# Designing a nanobody against a CULT domain protein

Target, a CULT domain-containing protein from Terasakiella: MPLDAQKDLSDKDELLLGKEKLFCASCGHWVTTNELKVSIKEAHDHTVFNPAGIVFNIGCFRDAPGCWATGTPSSDFSWFSGYHWRMALCEGCGKHMGWLFTGGEPFPAFYGLILKYLSETSNNDTKS

Starting nanobody: QVQLVESGGGLVQAGGSLRLSCAASGFTDNIDAMAWYRQAPGKEREWVAAIDVADGSTRYADSVKGRFTISRDNAKNTVYLQMNSLKPEDTAVYYCNVLAVFGIDYFEHYWGQGTQVTVSA

The two are predicted to dock like this:
Amino acid sequence: MPLDAQKDLSDKDELLLGKEKLFCASCGHWVTTNELKVSIKEAHDHTVFNPAGIVFNIGCFRDAPGCWATGTPSSDFSWFSGYHWRMALCEGCGKHMGWLFTGGEPFPAFYGLILKYLSETSNNDTKS
Amino acid sequence: QVQLVESGGGLVQAGGSLRLSCAASGFTDNIDAMAWYRQAPGKEREWVAAIDVADGSTRYADSVKGRFTISRDNAKNTVYLQMNSLKPEDTAVYYCNVLAVFGIDYFEHYWGQGTQVTVSA
């Protein structure tokens, strides 16, 4: 495979995955793809609130390979009944990207990722 | 009165080794992860390695895999970074980081003051 394309950036494979790739908006690390979107509780997009009233707009994904989920699963304040949550952090820079939700139905696990922290372009093109 | 104290930095020749320590105090059993970051002059701070407090699993940046090892003494809330086969590119201020979690979206990263690592050619 070509040297440039071994970074999965600039050929037909990237065109297909690039249309579907989602990156950390802060550091450009590859996080997930649009193909991994799922509907949880009848929607992909959810607006959720923390106990302090801070709003998050999250999207649900069956997997987020560029995230590291950490900590002990907790049901405290879980937005998805039946699911426990763990923090999900960007593997590239450690930014909080969302949560891994586990232990529920019909999907045993899914990621709820904060949509404004995802970018369809790598780090070089996006700064805000 | 949360406190993070790094130690173990210094000057070392390329190919050498250093071991960094970070002692965390004042936390109330709410530490989820401990990590090392580094920042070279004129560059953005970058993540180096992390360890999950609950299960001990570790993660490494690609640039240090195979050369650096993170470990933790749970009884003392102390994290270590063993740095082997050091390169001039590893020259940076190394920061200890603690992720403390208080709720589903209420967490804080706490940072140490940093310890300088300088790798001479």

The target site combines an aromatic patch (Phe56, Phe77, Trp79, Trp85, Trp99) with a surface running from Trp68 and Thr70 across Met87 and Leu89 to Glu91. Edits are always in the nanobody, numbered sequentially rather than by an antibody scheme. Every structure and binding effect here is computed, not measured.

## 1. Phe107Gly

What happens when Phe107 in CDR3 becomes glycine? Binding is predicted to weaken. The ring rests against target Met87 and His96, and glycine has no side chain to replace it, which probably explains the loss.

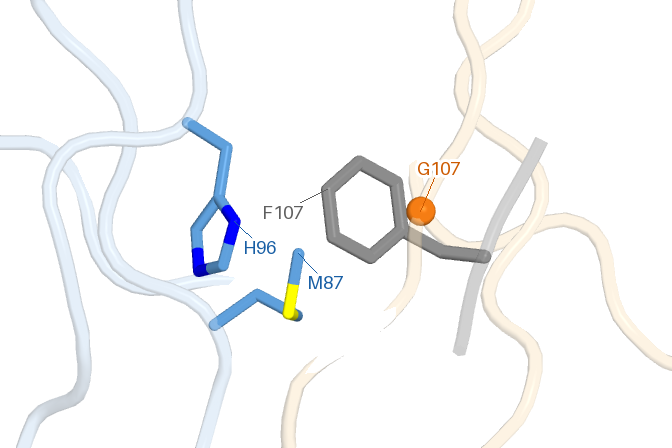
Phe107Gly near target Met87 and His96, with the old side chain gray, the new one orange and target residues blue. Only one of the repeated predictions is pictured each time, with dashes for its possible hydrogen bonds; the discussion ignores those that don't recur across predictions.

## 2. Asp32Met + Leu99Arg

How do methionine in CDR1 and arginine in CDR3 fare together? They come out behind in the prediction. Asp32 lies against target Gly71, and Leu99 against target Leu89. The variant has no reliable pose; a charge beside leucine may be costly, but neither edit is isolated.

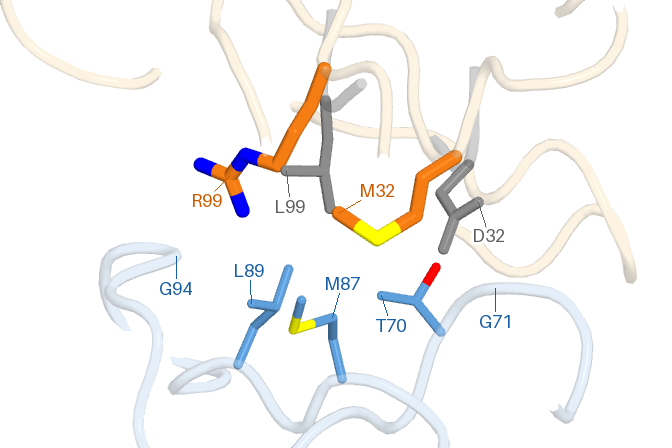
Asp32Met + Leu99Arg near target Thr70, Gly71 and Leu89.

## 3. Gly103Asp

What does an acid at CDR3 position 103 do? Gly103Asp is predicted to be deleterious. Glycine only grazes target Trp85, and aspartate's placement is uncertain. Its charge may suit these aromatic surroundings poorly.

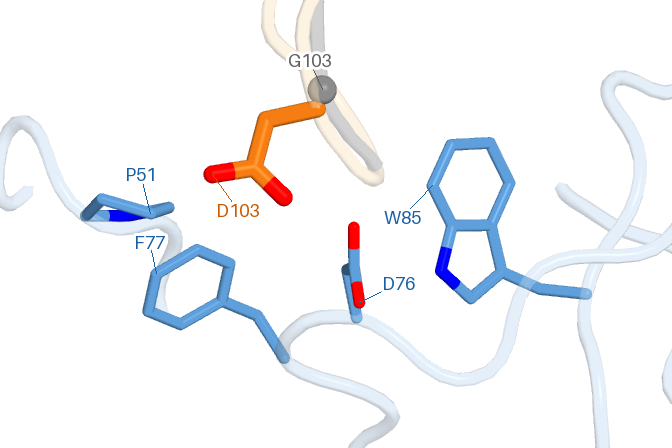
Gly103Asp near target Phe77 and Trp85.

## 4. Asp32Asn + Arg59Lys

Do conservative edits in CDR1 and CDR2 register? This design is predicted to bind more tightly and becomes the incumbent, the best so far. Position 32 shifts from target Gly71 to Thr70, hydrogen bonding to its backbone and side chain, plausibly because an amide can donate as well as accept. Lys59 keeps arginine's contact with target Trp68 and salt bridge to Glu91. Nanobody Asp55 also gains a salt bridge to target Arg86.

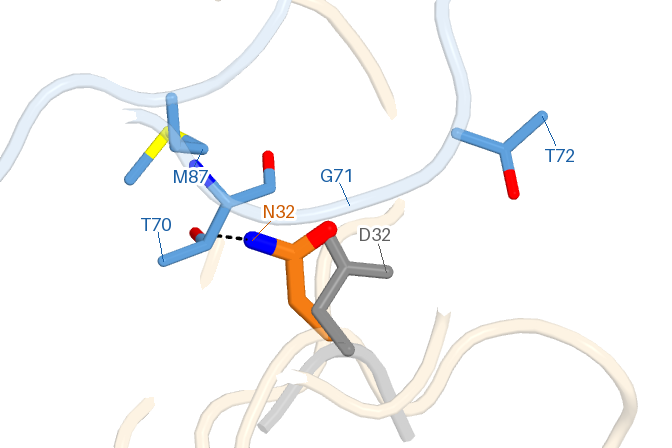
Asp32Asn near target Thr70 and Gly71.

## 5. Asn32Asp + Ile104Pro + Asp105Ser

What if Asp32 returns, with proline and serine in CDR3? Predicted binding is much worse. The edits disturb Asn32's bonds to target Thr70, Ile104's seat in the aromatic patch, and Asp105's contact with target Asn50 and Phe56. Without a dependable pose, the cause stays open.

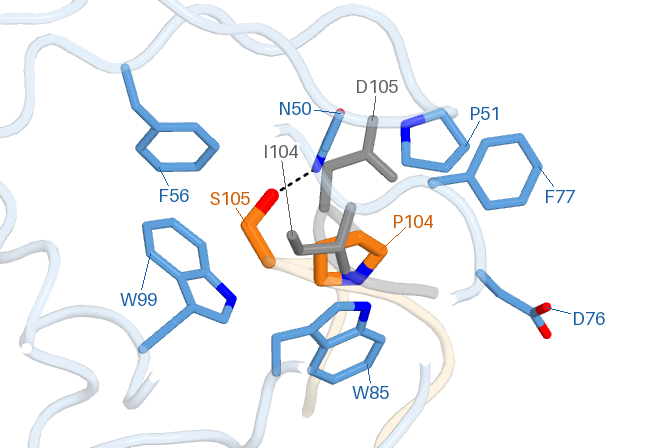
Ile104Pro + Asp105Ser near target Asn50, Phe77 and Trp99.

## 6. Lys59Arg + Ile104Pro

And proline at 104 with arginine restored at 59? The pair comes out far behind in the prediction, with no trustworthy pose. Arginine has already paired with target Glu91, so suspicion falls on replacing Ile104, whose backbone hydrogen bonds to target Trp99. Proline's ring might strain the loop in this setting.

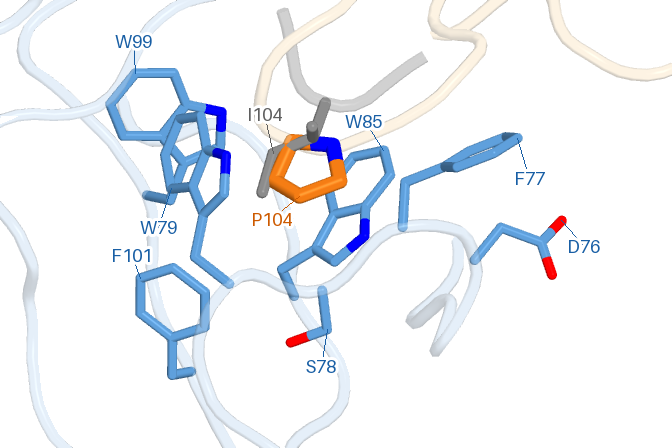
Ile104Pro near target Phe77, Trp79, Trp85 and Trp99.

## 7. Lys59Arg + Asp105Ser

How does that arginine fare with serine at 105? The pair is predicted to be neutral, so the incumbent stays. Arg59 preserves the salt bridge to target Glu91. Ser105 keeps aspartate's contacts, adds hydrogen bonds to target Asn50 and reaches Trp99, yet these bring no net gain.

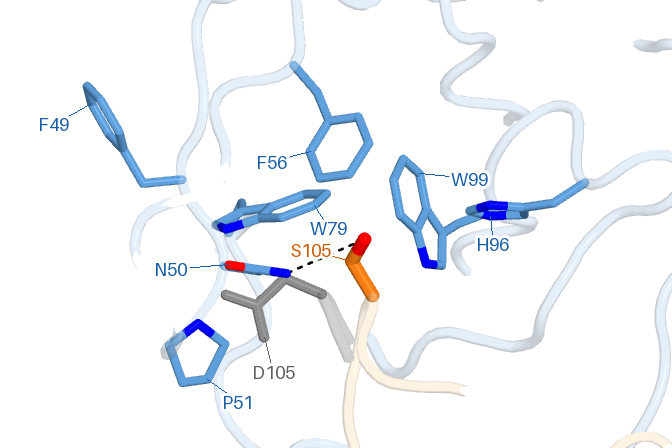
Asp105Ser near target Asn50, Phe56 and Trp99.

## 8. Ala54Leu + Ile104Met + Asp105Ile

What about greasier side chains in CDR2 and CDR3? They are predicted to be very harmful together. Ala54 sits against target Gly71, Ile104 among the aromatics, and Asp105 beside target Asn50. No convincing pose emerges; crowding or the loss of polarity at 105 could be responsible.

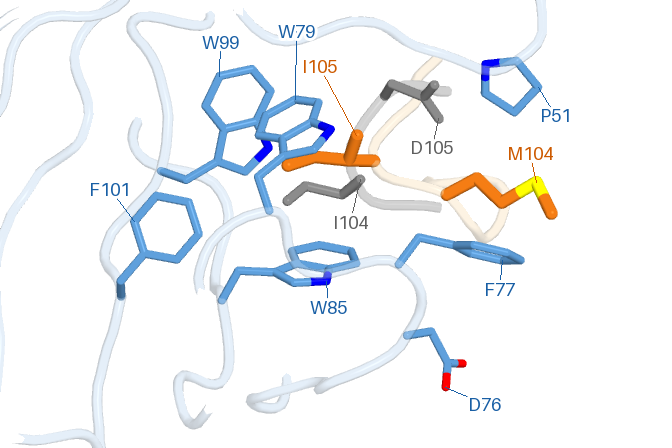
Ile104Met + Asp105Ile, laid onto the earlier design's pose, near target Phe77, Trp79 and Trp99.

## 9. Ala33Thr + Ile104Pro + Asp105Ser

What if the proline and serine arrive with threonine in CDR1? This design is predicted to bind far more tightly and is the new incumbent. Thr33 meets target Thr70, where alanine made no steady contact. Pro104 keeps isoleucine's aromatic neighbors and backbone bond to target Trp99. Ser105 hydrogen bonds to target Asn50 and reaches Trp79. Nanobody Trp47 adds target Gly92, while Asp55 loses its salt bridge.

Design 5 has the same CDR3 edits, but with Asp32 and Ala33, so their predicted value appears to depend on CDR1.

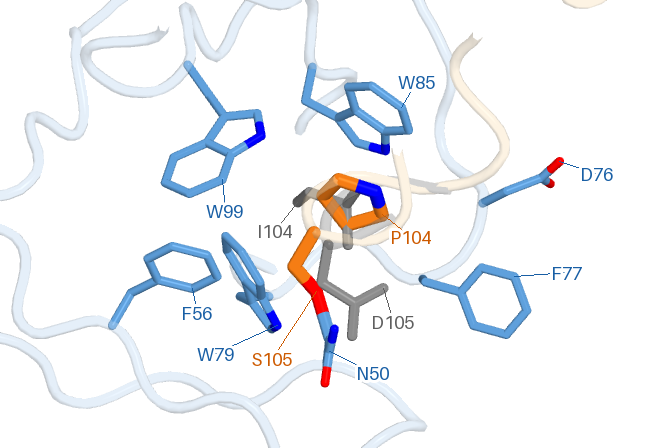
Ile104Pro + Asp105Ser near target Asn50, Trp79 and Trp99.

## 10. Ser57Pro

What does proline do in CDR2? Ser57Pro is predicted to bind more weakly. Serine hydrogen bonds to target Trp68, whereas proline, lacking a hydroxyl, merely brushes it. That missing bond is a likely cause, and framework Trp47 also loses target Gly94.

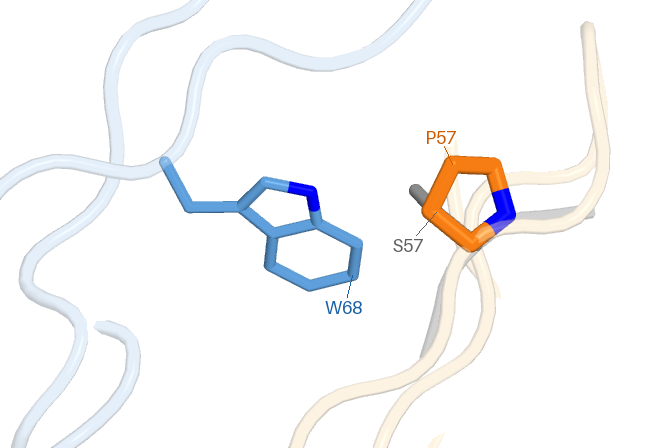
Ser57Pro beside target Trp68.

## 11. Thr33His + Lys59Phe

How do rings at 33 and 59 compare? They fall far behind in the prediction. His33 leaves target Thr70 for Trp68 and Leu89. Phe59 still touches Trp68 but cannot form a salt bridge with Glu91. Nanobody Asp52 and Ser57 also lose their hold on Trp68, suggesting that the rings displace useful neighbors.

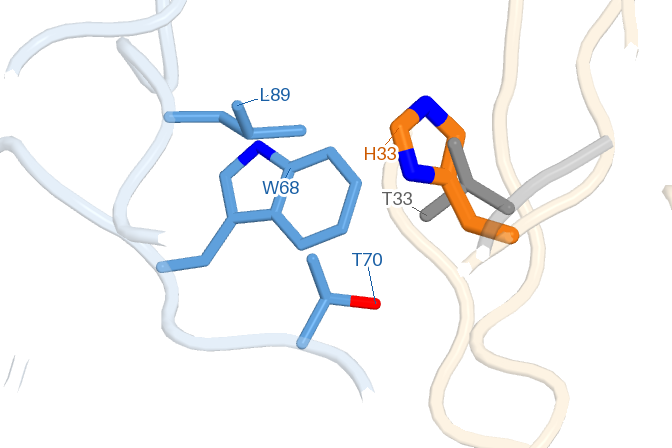
Thr33His near target Trp68, Thr70 and Leu89.

## 12. Thr33Met + Val101Trp

What follows from enlarging positions 33 and 101? Predicted binding is far weaker. Thr33 fits against target Thr70, and CDR3's Val101 against target Trp85 and Met87. Either replacement might overfill its space, though no reliable pose confirms this.

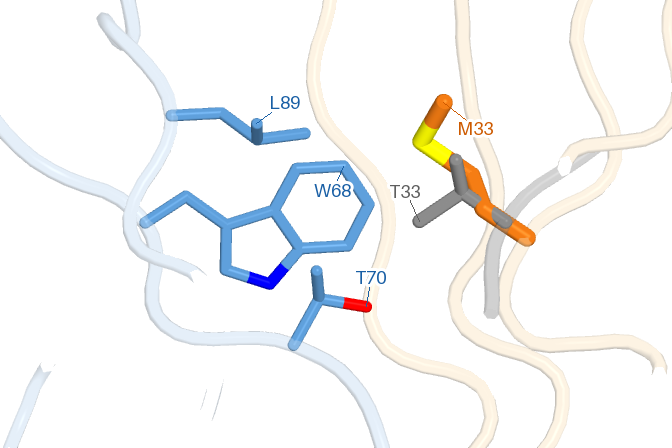
Thr33Met near target Trp68, Thr70 and Leu89.

## 13. Asp52Thr + Thr58Ser + Leu99Phe

What about new hydroxyl side chains in CDR2 and a ring at 99? The combination is predicted to be strongly deleterious, and its pose is unresolved. Asp52 hydrogen bonds to the backbone of target Gly71 and forms a salt bridge with Arg86, which threonine cannot do. Thr58 hardly meets the target, but phenylalanine could also spoil Leu99's fit against target Leu89.

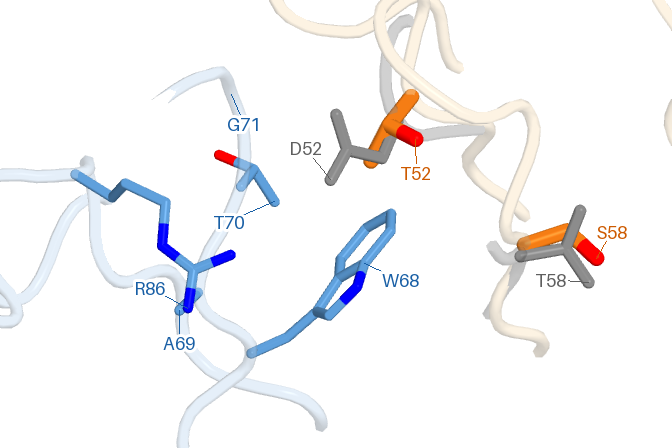
Asp52Thr + Thr58Ser near target Trp68, Gly71 and Arg86.

## 14. Ser57Tyr + Ser105Lys

What if these serines become tyrosine and lysine? The design is predicted to bind much worse. Ser57 hydrogen bonds to target Trp68, and Ser105 to target Asn50. Longer side chains may not fit these close polar contacts, but the model cannot place the variant with confidence.

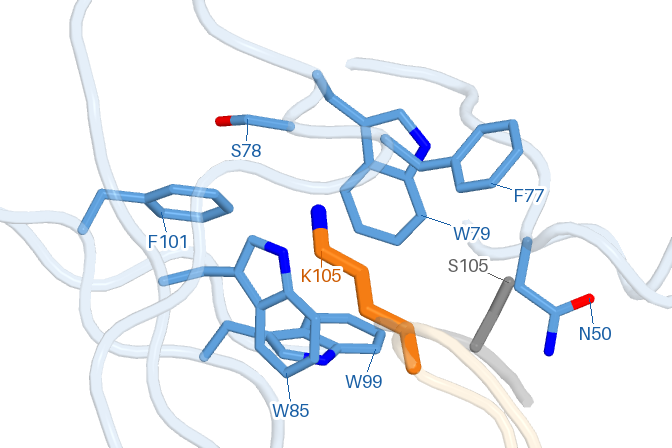
Ser105Lys near target Asn50, Trp79 and Trp99.

## 15. Gly103Ser

How does serine do at 103? Gly103Ser is predicted to be beneficial and joins the incumbent. Where glycine skims target Trp85, serine settles against Phe77, although nanobody Ser105 loses target Phe56. Recalling aspartate in design 3, we can infer that a small, uncharged side chain suits this spot.

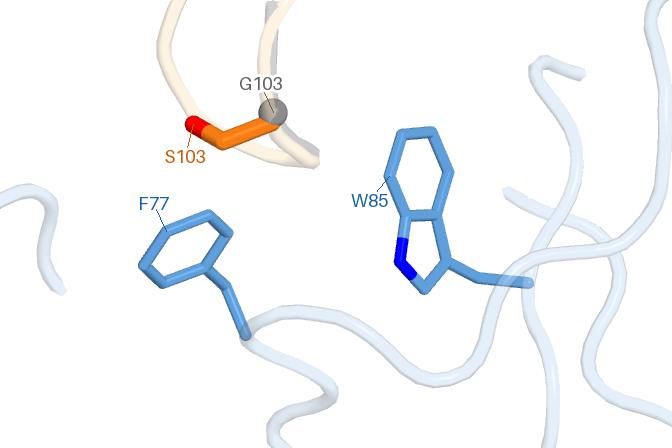
Gly103Ser near target Phe77 and Trp85.

## 16. Asp52Ser + Leu99Thr

What do smaller polar residues at 52 and 99 bring? They are predicted to be very harmful. Ser52 retains the contacts with target Trp68, Thr70 and Gly71 but loses the salt bridge to Arg86. Thr99 trades target Leu89 for Met87. Either change could matter, and design 13 also alters both positions, so we cannot separate them.

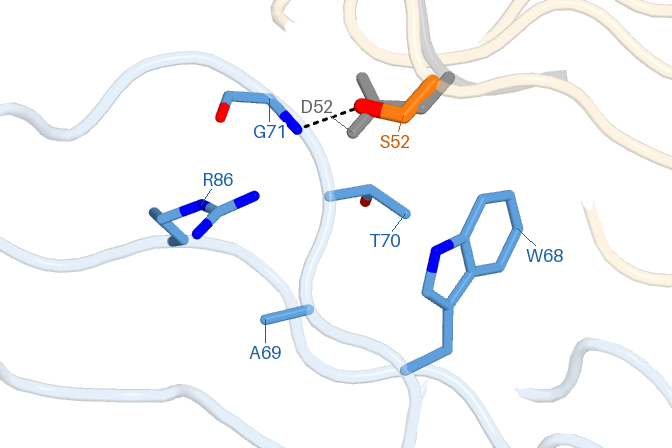
Asp52Ser near target Thr70, Gly71 and Arg86.

## 17. Ala50Lys + Lys59Trp + Phe102Val

What about lysine at 50, tryptophan at 59 and valine at 102? This design comes out far behind in the prediction, without a credible pose. Ala50 in CDR2 lies against target Trp68, possibly leaving no room for lysine, and Trp59 lacks the charge to pair with target Glu91. Phe102 has only glancing contact with target Phe77.

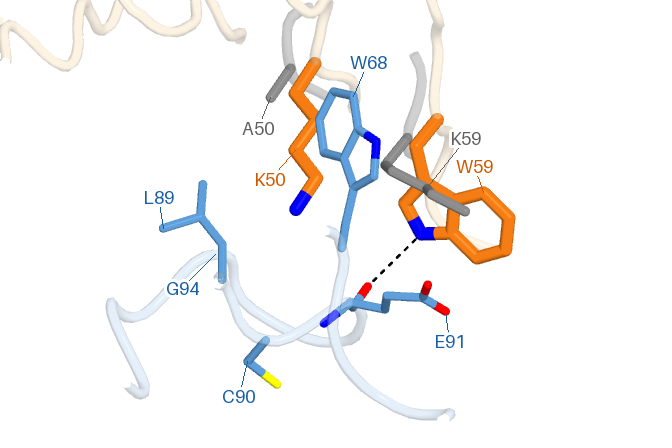
Lys59Trp + Ala50Lys near target Trp68, Leu89 and Glu91.

## What this target wants

The best design overall is design 15: QVQLVESGGGLVQAGGSLRLSCAASGFTDNINTMAWYRQAPGKEREWVAAIDVADGSTKYADSVKGRFTISRDNAKNTVYLQMNSLKPEDTAVYYCNVLAVFSPSYFEHYWGQGTQVTVSA

It carries Asp32Asn + Ala33Thr + Arg59Lys + Gly103Ser + Ile104Pro + Asp105Ser and is predicted to bind far better than the start, with a confidently modelled interface.

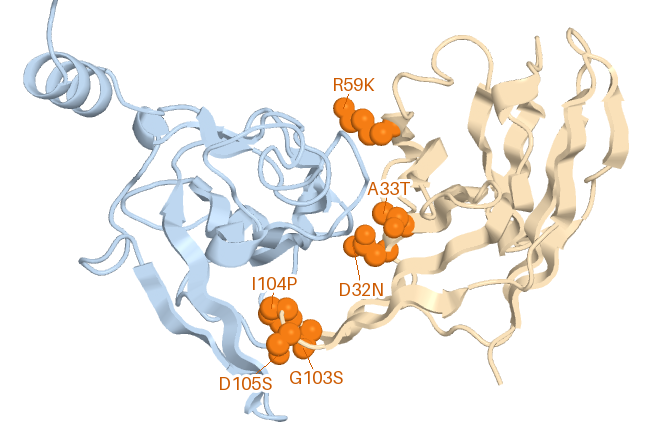
The final complex, with the target pale blue, the nanobody pale orange and the side chains that differ from the start as orange spheres.

In CDR3, the predictions favor compact residues at the aromatic patch: serine at 103, proline at 104, and serine at 105 facing target Asn50. That proline succeeds here only alongside Asn32, Thr33 and Ser105. Hydrophobic Leu99, Val101 and Phe107 cover target Leu89, Met87 and their neighbors.

In CDR1 and CDR2, they favor modest polar side chains: Asn32 and Thr33 at target Thr70, and Ser57 at target Trp68. Charges are best kept with partners, Asp52 with target Arg86 and a basic residue at 59 with target Glu91.

The predictions argue against an acid at 103, proline at 57 and stripping the ring from 107. More tentatively, since these edits come in groups, they discourage losing either salt bridge or adding bulk at 33, 50, 54, 57, 101 or 105.